Scientist: The target is TonB, a bacterial protein that helps power nutrient uptake across the outer membrane, and the binder is a nanobody, numbered sequentially rather than by an antibody scheme.

Target: MTVYPRYPEYAAANYIKGLVEVKFDIGADGTVTRIVFLRSEPHNLFRDEVVKAMAKWRFEKNRPCQGVKRQFIFTPSRP

Starting nanobody: EVQLVESGGGVVQPGGSLRLSCAASGFTVSSYVIAWYRQAAGIERELIASIEPGGMLVYVDSVKGRFTISRDNSENTMYLQMNSLRAEDTGLYYCARESRGLTTPAYWGQGTLVTVSS

The two are predicted to dock like this:
């Protein structure tokens, strides 16, 4: 089960688009570990919401995996 | 009673387009985060796009530029416009709604099947 990241409130209020690419491992317990940000634009603005979502992700147990990549694109509503 | 009913799935050729609908009842689509998930055979459901009450969108990279999520508040319906379809887009497509105060999907439709084959 993957949970969607929320749009950060500051970014939403200011119509800031974002891109986050992560690399991470899936542990034997199905949780996410070793999160590495490969891309984070702009700066760290979207990182916290991505981490919050990934902390709630649960994958199938006993199928560990290393180096999984995911990219999220945050598109604001029109001003 | 909260209900989500997907429709619009079908068989299309690669490069084709489909528009999926998610008709909602028992709640107002503009008041919740609503998302599309995709499940290919033998794989867990994966998030592909979400829309927040304020209209802010999140897409995964595999569908960026090809899929557009939208909603029509007068029809209480969410849509997924899918263009430039590929064989790897084949799967069962679900719409889902958050539970208030949680970021986890709590209500699911039954899904609509999309098959992309030549």
């Amino acid at each position: 089960m993957t949970v969607y990241p929320r749009y950060p409130e500051y970014a939403a209020a200011n119509y800031i688009k974002g891109l986050v690419e992560v690399k991470f491992d899936i542990g034997a317990d199905g949780t996410v570990t070793r999160i590495v940000f490969l891309r984070s634009e702009p700066h760290n603005l979207f990182r916290d919401e991505v981490v919050k979502a990934m902390a709630k992700w649960r994958f199938e147990k006993n199928r560990p995996c290393q180096g999984v990549k995911r990219q999220f694109i945050f598109t604001p509503s029109r001003p | 009673e909260v209900q989500l009913v997907e429709s619009g799935g079908g068989v299309v050729q690669p490069g084709g387009s489909l528009r999926l609908s998610c008709a909602a009842s028992g709640f107002t689509v503009s008041s919740y985060v609503i998302a599309w998930y995709r499940q290919a055979a033998g794989i867990e459901r994966e998030l592909i796009a979400s829309i927040e009450p304020g209209g802010m969108l999140v897409y995964v990279d595999s569908v960026k530029g090809r899929f557009t999520i939208s909603r029509d508040n007068s029809e209480n319906t969410m849509y997924l416009q899918m263009n430039s379809l590929r064989a790897e887009d084949t799967g069962l497509y679900y719409c889902a709604r958050e539970s208030r105060g949680l970021t986890t999907p709590a209500y699911w439709g039954q899904g609509t099947l999309v098959t992309v084959s030549s």

Where do they meet?

Colleague: Mainly along TonB's N-terminal loop, M1 to Y7, and a strand and adjoining loop, Q71 to S77. All structures and binding outcomes here are computed, with nothing measured.

Scientist: The first step is G55T, at a CDR2 glycine that grazes TonB's S77. Does it tighten or loosen the modelled complex?

Colleague: It loosens it greatly, leaving no reliable pose. Perhaps this loop needs a backbone shape that glycine adopts more easily.

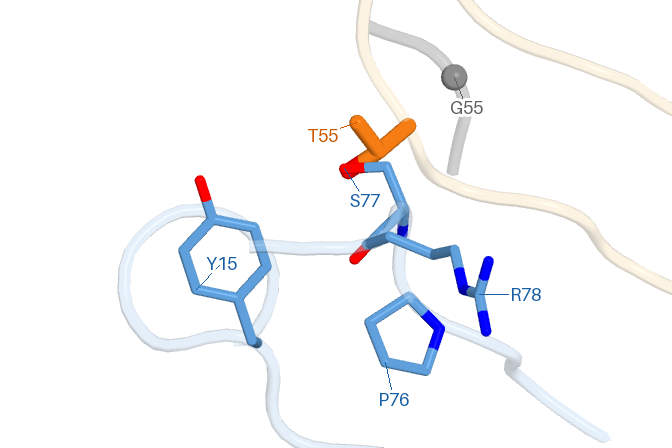
G55T near TonB's Y15, P76, S77 and R78, with the old side chain gray, the new one orange and target residues blue. In every panel, a dashed line is a polar contact in that particular model; some don't hold up in repeat predictions, and the text doesn't count them.

Scientist: The binder's S50 rests against TonB's Y4, while L102 has no steady partner. What does S50G/G55S/L102T do to binding?

Colleague: It weakens predicted binding, and the pose is uncertain. Losing G55 may matter again, but the mutations can't be separated.

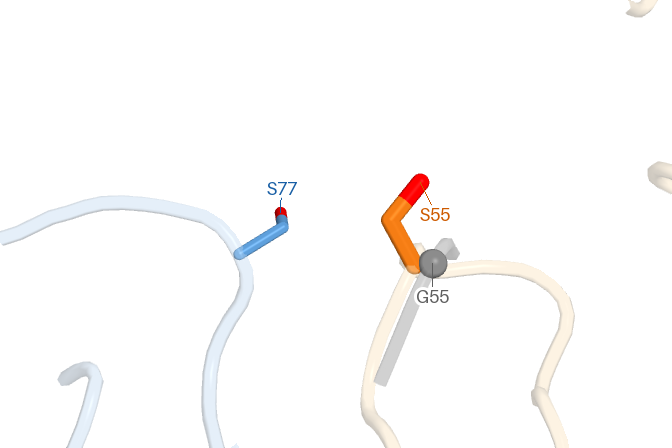
G55S beside TonB's S77.

Scientist: V33 in CDR1 packs against TonB's Y4 and R6, which E98 in CDR3 only brushes. If I can afford only improvements, does V33I/E98N/L102S qualify?

Colleague: It qualifies; predicted binding rises sharply, making this the running best. I33 keeps both contacts, while N98 and S102 lightly touch Y4. Removing a charge beside that ring may help, though no single mutation can claim the gain.

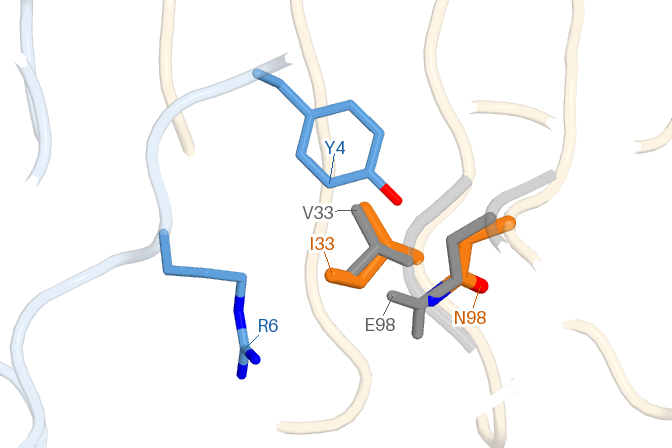
V33I and E98N with TonB's Y4 and R6.

Scientist: L57 in CDR2 lies against TonB's T75, and their backbones hydrogen-bond. Does L57S strengthen or weaken the complex?

Colleague: Strengthens it, in the prediction, so S57 joins the running best. The backbone bond survives without the side-chain packing, suggesting that this strand pairing doesn't need leucine's bulk.

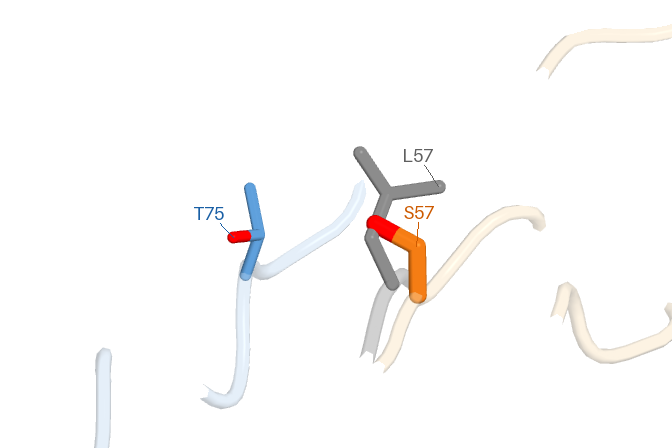
L57S beside TonB's T75.

Scientist: S50M/S57Y replaces the CDR2 serines facing TonB's Y4 and T75. Would it be worth keeping?

Colleague: No, predicted binding declines steeply, and no dependable pose emerges. Methionine may crowd Y4, although the new tyrosine could also be responsible.

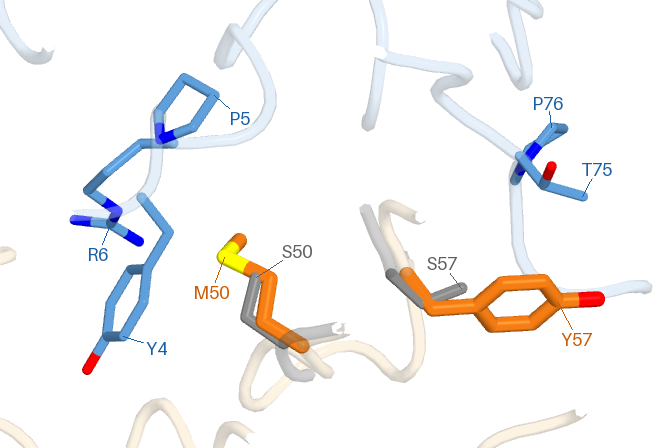
S50M and S57Y with TonB's Y4, P5, R6, T75 and P76.

Scientist: The binder's N98 only skims TonB's Y4. Would N98Y strengthen the grip?

Colleague: No, the modelled grip is much weaker. Y98 packs against Y4, but the binder's A35 and T103 stop doing so. The new ring probably disturbs how Y4 sits.

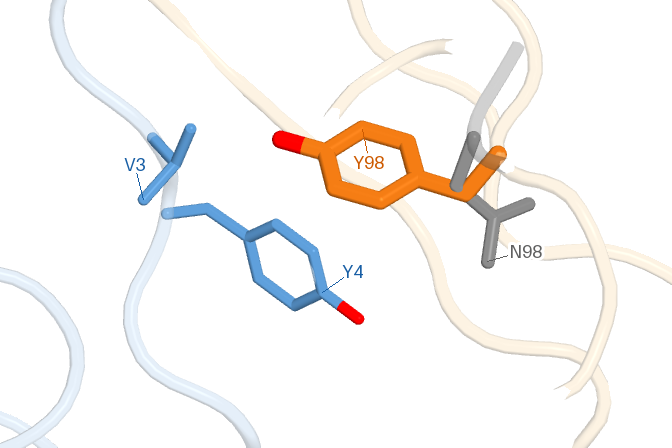
N98Y with TonB's V3 and Y4.

Scientist: G54N/S57L/N98F changes a CDR2 glycine grazing TonB's S77, plus the residues at its T75 and Y4. Is the modelled complex tighter or looser?

Colleague: Far looser. N54 makes only glancing contacts, L57 packs against T75 and S77, and F98 against Y4. The binder's A35 again loses Y4, which casts suspicion on the ring at 98.

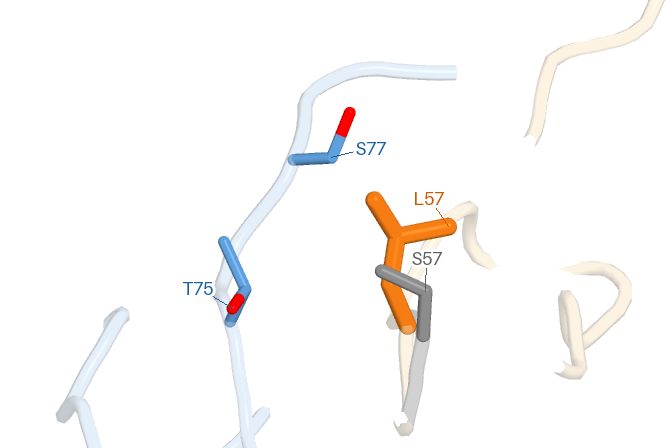
S57L with TonB's T75 and S77.

Scientist: E52 in CDR2 forms a salt bridge with TonB's R6 and hydrogen-bonds to its Y7 backbone. S57 pairs with TonB's T75, and T104 brushes its V3. What does E52R/S57R/T104Y do?

Colleague: It severely weakens predicted binding, with no trustworthy pose. Arginine at 52 would put a positive charge beside R6, one plausible cause.

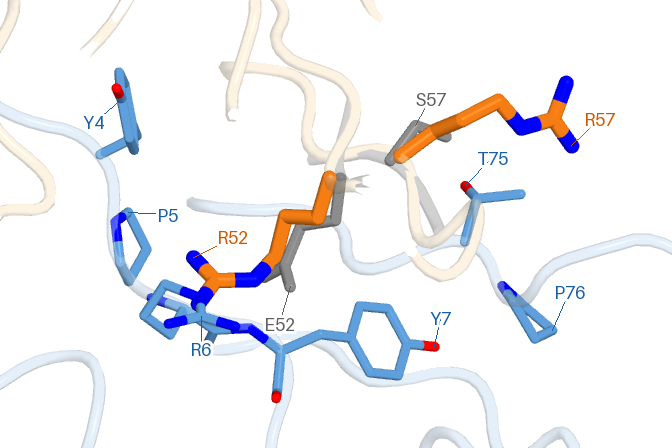
E52R and S57R overlaid on the earlier pose, with TonB's Y4 to Y7, T75 and P76.

Scientist: E52N alone makes that partner of R6 shorter and neutral. Does it qualify as an improvement?

Colleague: It doesn't; predicted binding drops a long way, and the pose is unresolved. Glutamate's charge, its reach, or both seem necessary.

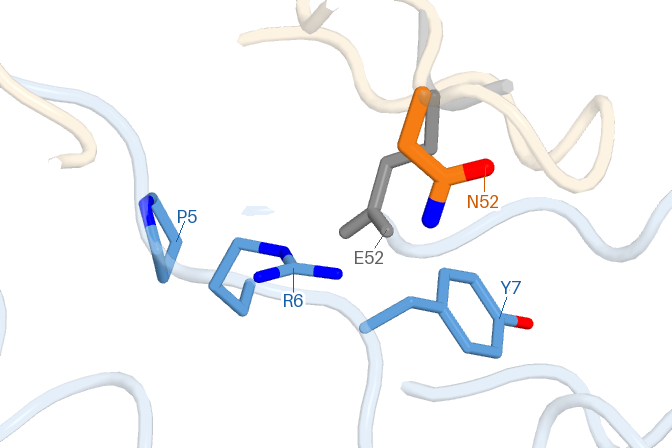
E52N overlaid on the earlier pose, with TonB's P5, R6 and Y7.

Scientist: Does S50F, at the serine against TonB's Y4, strengthen or weaken the complex?

Colleague: Weakens it greatly in the model, which finds no convincing pose. There is probably too little room for a ring beside Y4.

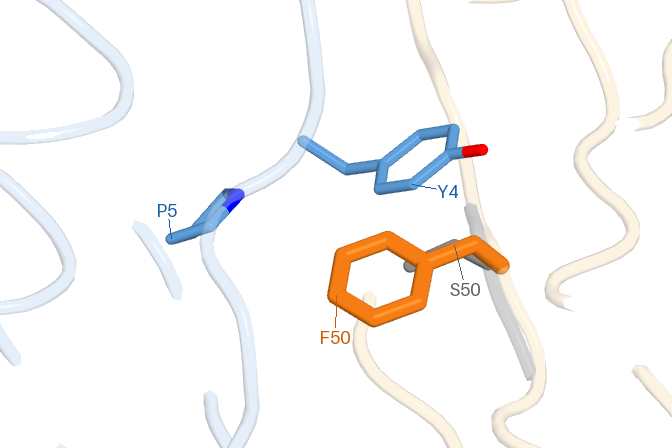
S50F overlaid on the earlier pose, with TonB's Y4 and P5.

Scientist: S57L/T104K changes the serine paired with TonB's T75 and the CDR3 threonine near its V3. Would that be worth adopting?

Colleague: No, predicted binding falls heavily, without a settled pose. Leucine already trailed serine at 57, but the lysine's share is unknown.

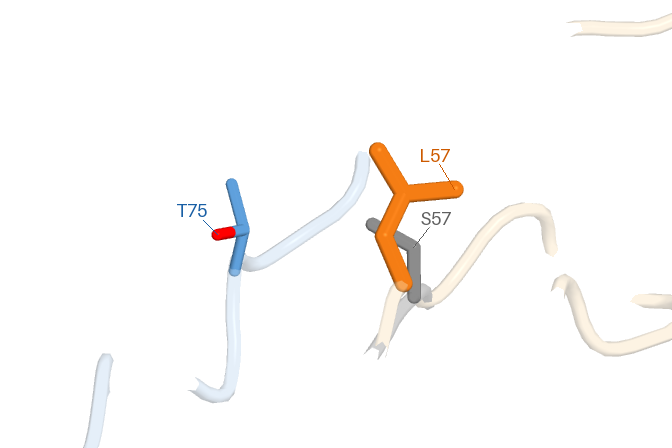
S57L beside TonB's T75.

Scientist: M56 in CDR2 nestles against TonB's Y7, A12 and P76, while the binder's I34 has no steady target contact. Would I34T/M56L/S57L strengthen the grip?

Colleague: No, the expected grip is far weaker and the pose unclear. Branched leucine may fit worse than flexible methionine, though either other mutation could contribute.

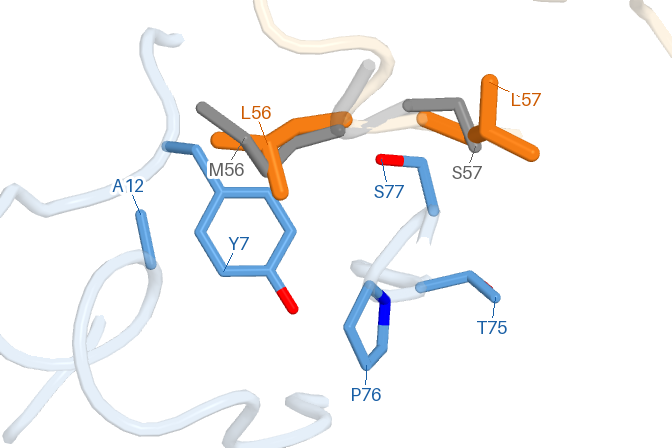
M56L and S57L with TonB's Y7, A12, T75, P76 and S77.

Scientist: The binder's G54 just reaches TonB's S77. Does G54K tighten or loosen the modelled complex?

Colleague: Neither; it is about unchanged, and the running best keeps glycine. K54 hydrogen-bonds to S77 through its backbone, so its side chain probably points into solvent.

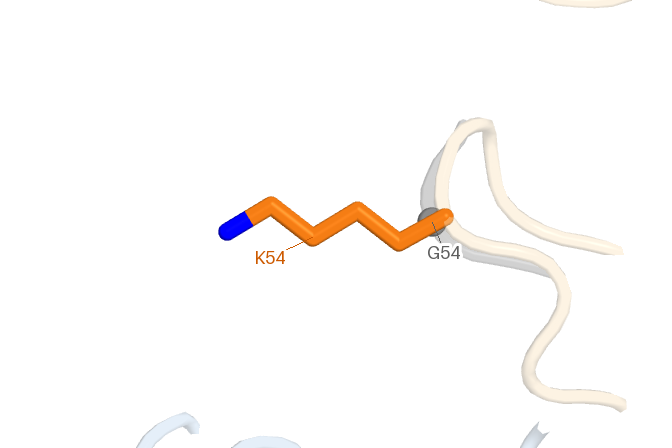
G54K, with no target residue close enough to be drawn.

Scientist: The binder's I33 sits against TonB's Y4 and R6. What does I33F do to binding?

Colleague: It weakens predicted binding drastically. F33 touches the same residues, but the binder's T103 trades a hydrogen bond to TonB's K56 for one to the Y4 backbone. The ring may be nudging CDR3 aside.

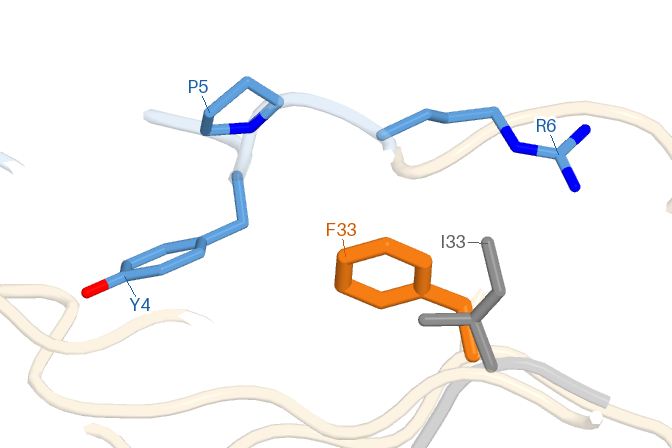
I33F with TonB's Y4, P5 and R6.

Scientist: E52L/T103S replaces the glutamate holding TonB's R6 and Y7, and the threonine meeting its Y4, R6 and K56. Does it earn a place in my budget?

Colleague: It doesn't; predicted binding goes far down. The nanobody takes a different pose, with L52 on TonB's V51 and S103 hydrogen-bonded to TonB's D48. Losing the salt bridge may have undone the original arrangement.

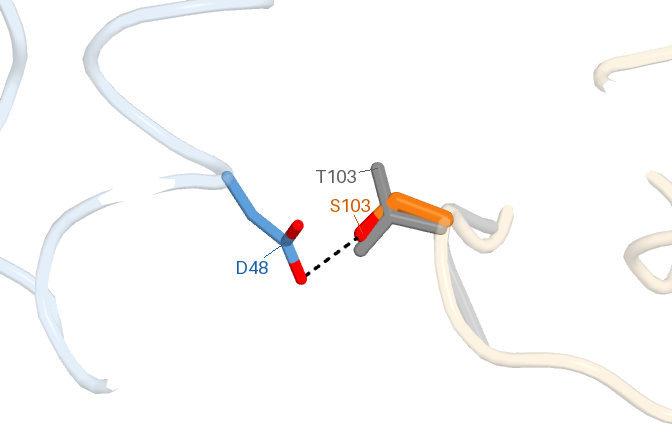
T103S beside TonB's D48, with the two binders overlaid.

Scientist: S50M/G54H/N98Y enlarges two residues near TonB's Y4 and one near its S77. Does it strengthen or weaken the complex?

Colleague: Weakens it badly in the prediction, leaving no credible pose. Crowding around Y4 is a likely reason, since N98Y was harmful alone.

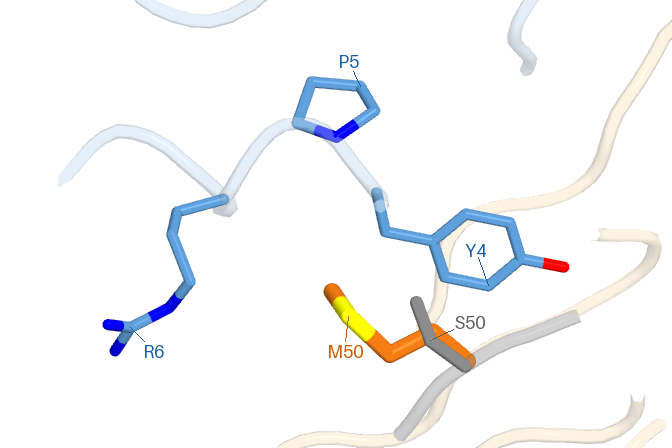
S50M with TonB's Y4, P5 and R6.

Scientist: Y59 in CDR2 pairs backbones with TonB's I73. I33 meets TonB's Y4 and R6, and M56 its Y7, A12 and P76. Would I33M/M56V/Y59W be worth keeping?

Colleague: No, predicted binding declines sharply. V56 and W59 keep those contacts, but M33 loses R6, and the binder's E52 no longer packs against Y7. A poorer fit to that loop may explain it.

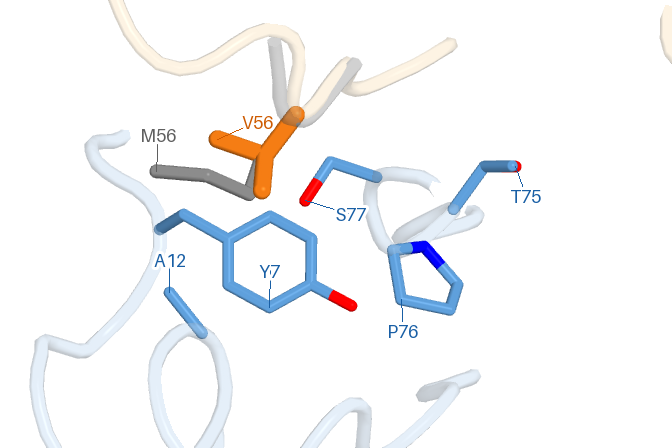
M56V with TonB's Y7, A12, T75, P76 and S77.

Scientist: I33V/G54Q restores the starting valine against TonB's Y4 and R6 and replaces the glycine near its S77. Would it strengthen the grip?

Colleague: Yes, it strengthens predicted binding, and both mutations enter the running best. Each position keeps its contacts, while the binder's M56 picks up TonB's Y15. The contacts don't reveal which mutation helps.

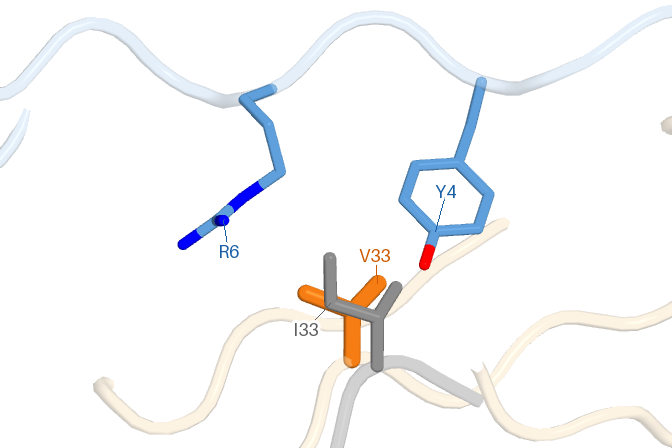
I33V with TonB's Y4 and R6.

Scientist: Which design ranks highest overall?

Colleague: The one carrying G54Q/L57S/E98N/L102S, predicted to bind far better than the start and with a confidently modelled interface: EVQLVESGGGVVQPGGSLRLSCAASGFTVSSYVIAWYRQAAGIERELIASIEPQGMSVYVDSVKGRFTISRDNSENTMYLQMNSLRAEDTGLYYCARNSRGSTTPAYWGQGTLVTVSS

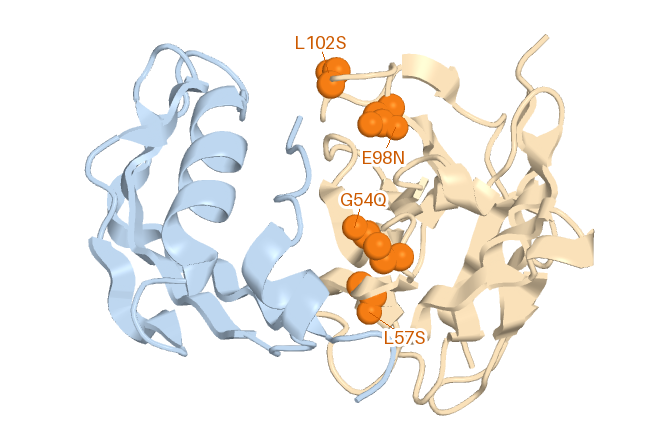
The final complex, with TonB pale blue, the nanobody pale orange and side chains that differ from the start as orange spheres.

Scientist: So what does TonB want from a binder?

Colleague: The predictions favor an uncrowded seat for TonB's Y4, formed by the binder's V33, A35, L47, S50 and T103. That means valine or isoleucine at 33, a small serine at 50, and no aromatic ring at 33, 50 or 98. Neutral, polar N98 and S102 are favored together, though their benefits were never separated.

They also favor glutamate at 52 for TonB's R6 and Y7, glycine at 55, and methionine at 56 against its Y7, A12, Y15 and P76, although M56 was never changed alone. The binder's S57, Y59 and D61 pair backbones with TonB's T75, I73 and Q71, with serine preferred to leucine at 57, while framework residues Y37, E44 and W108 hold TonB's M1 and T2. Position 54 tolerates a long polar side chain. Above all, the predictions argue against replacing E52 or G55, or adding bulk around Y4.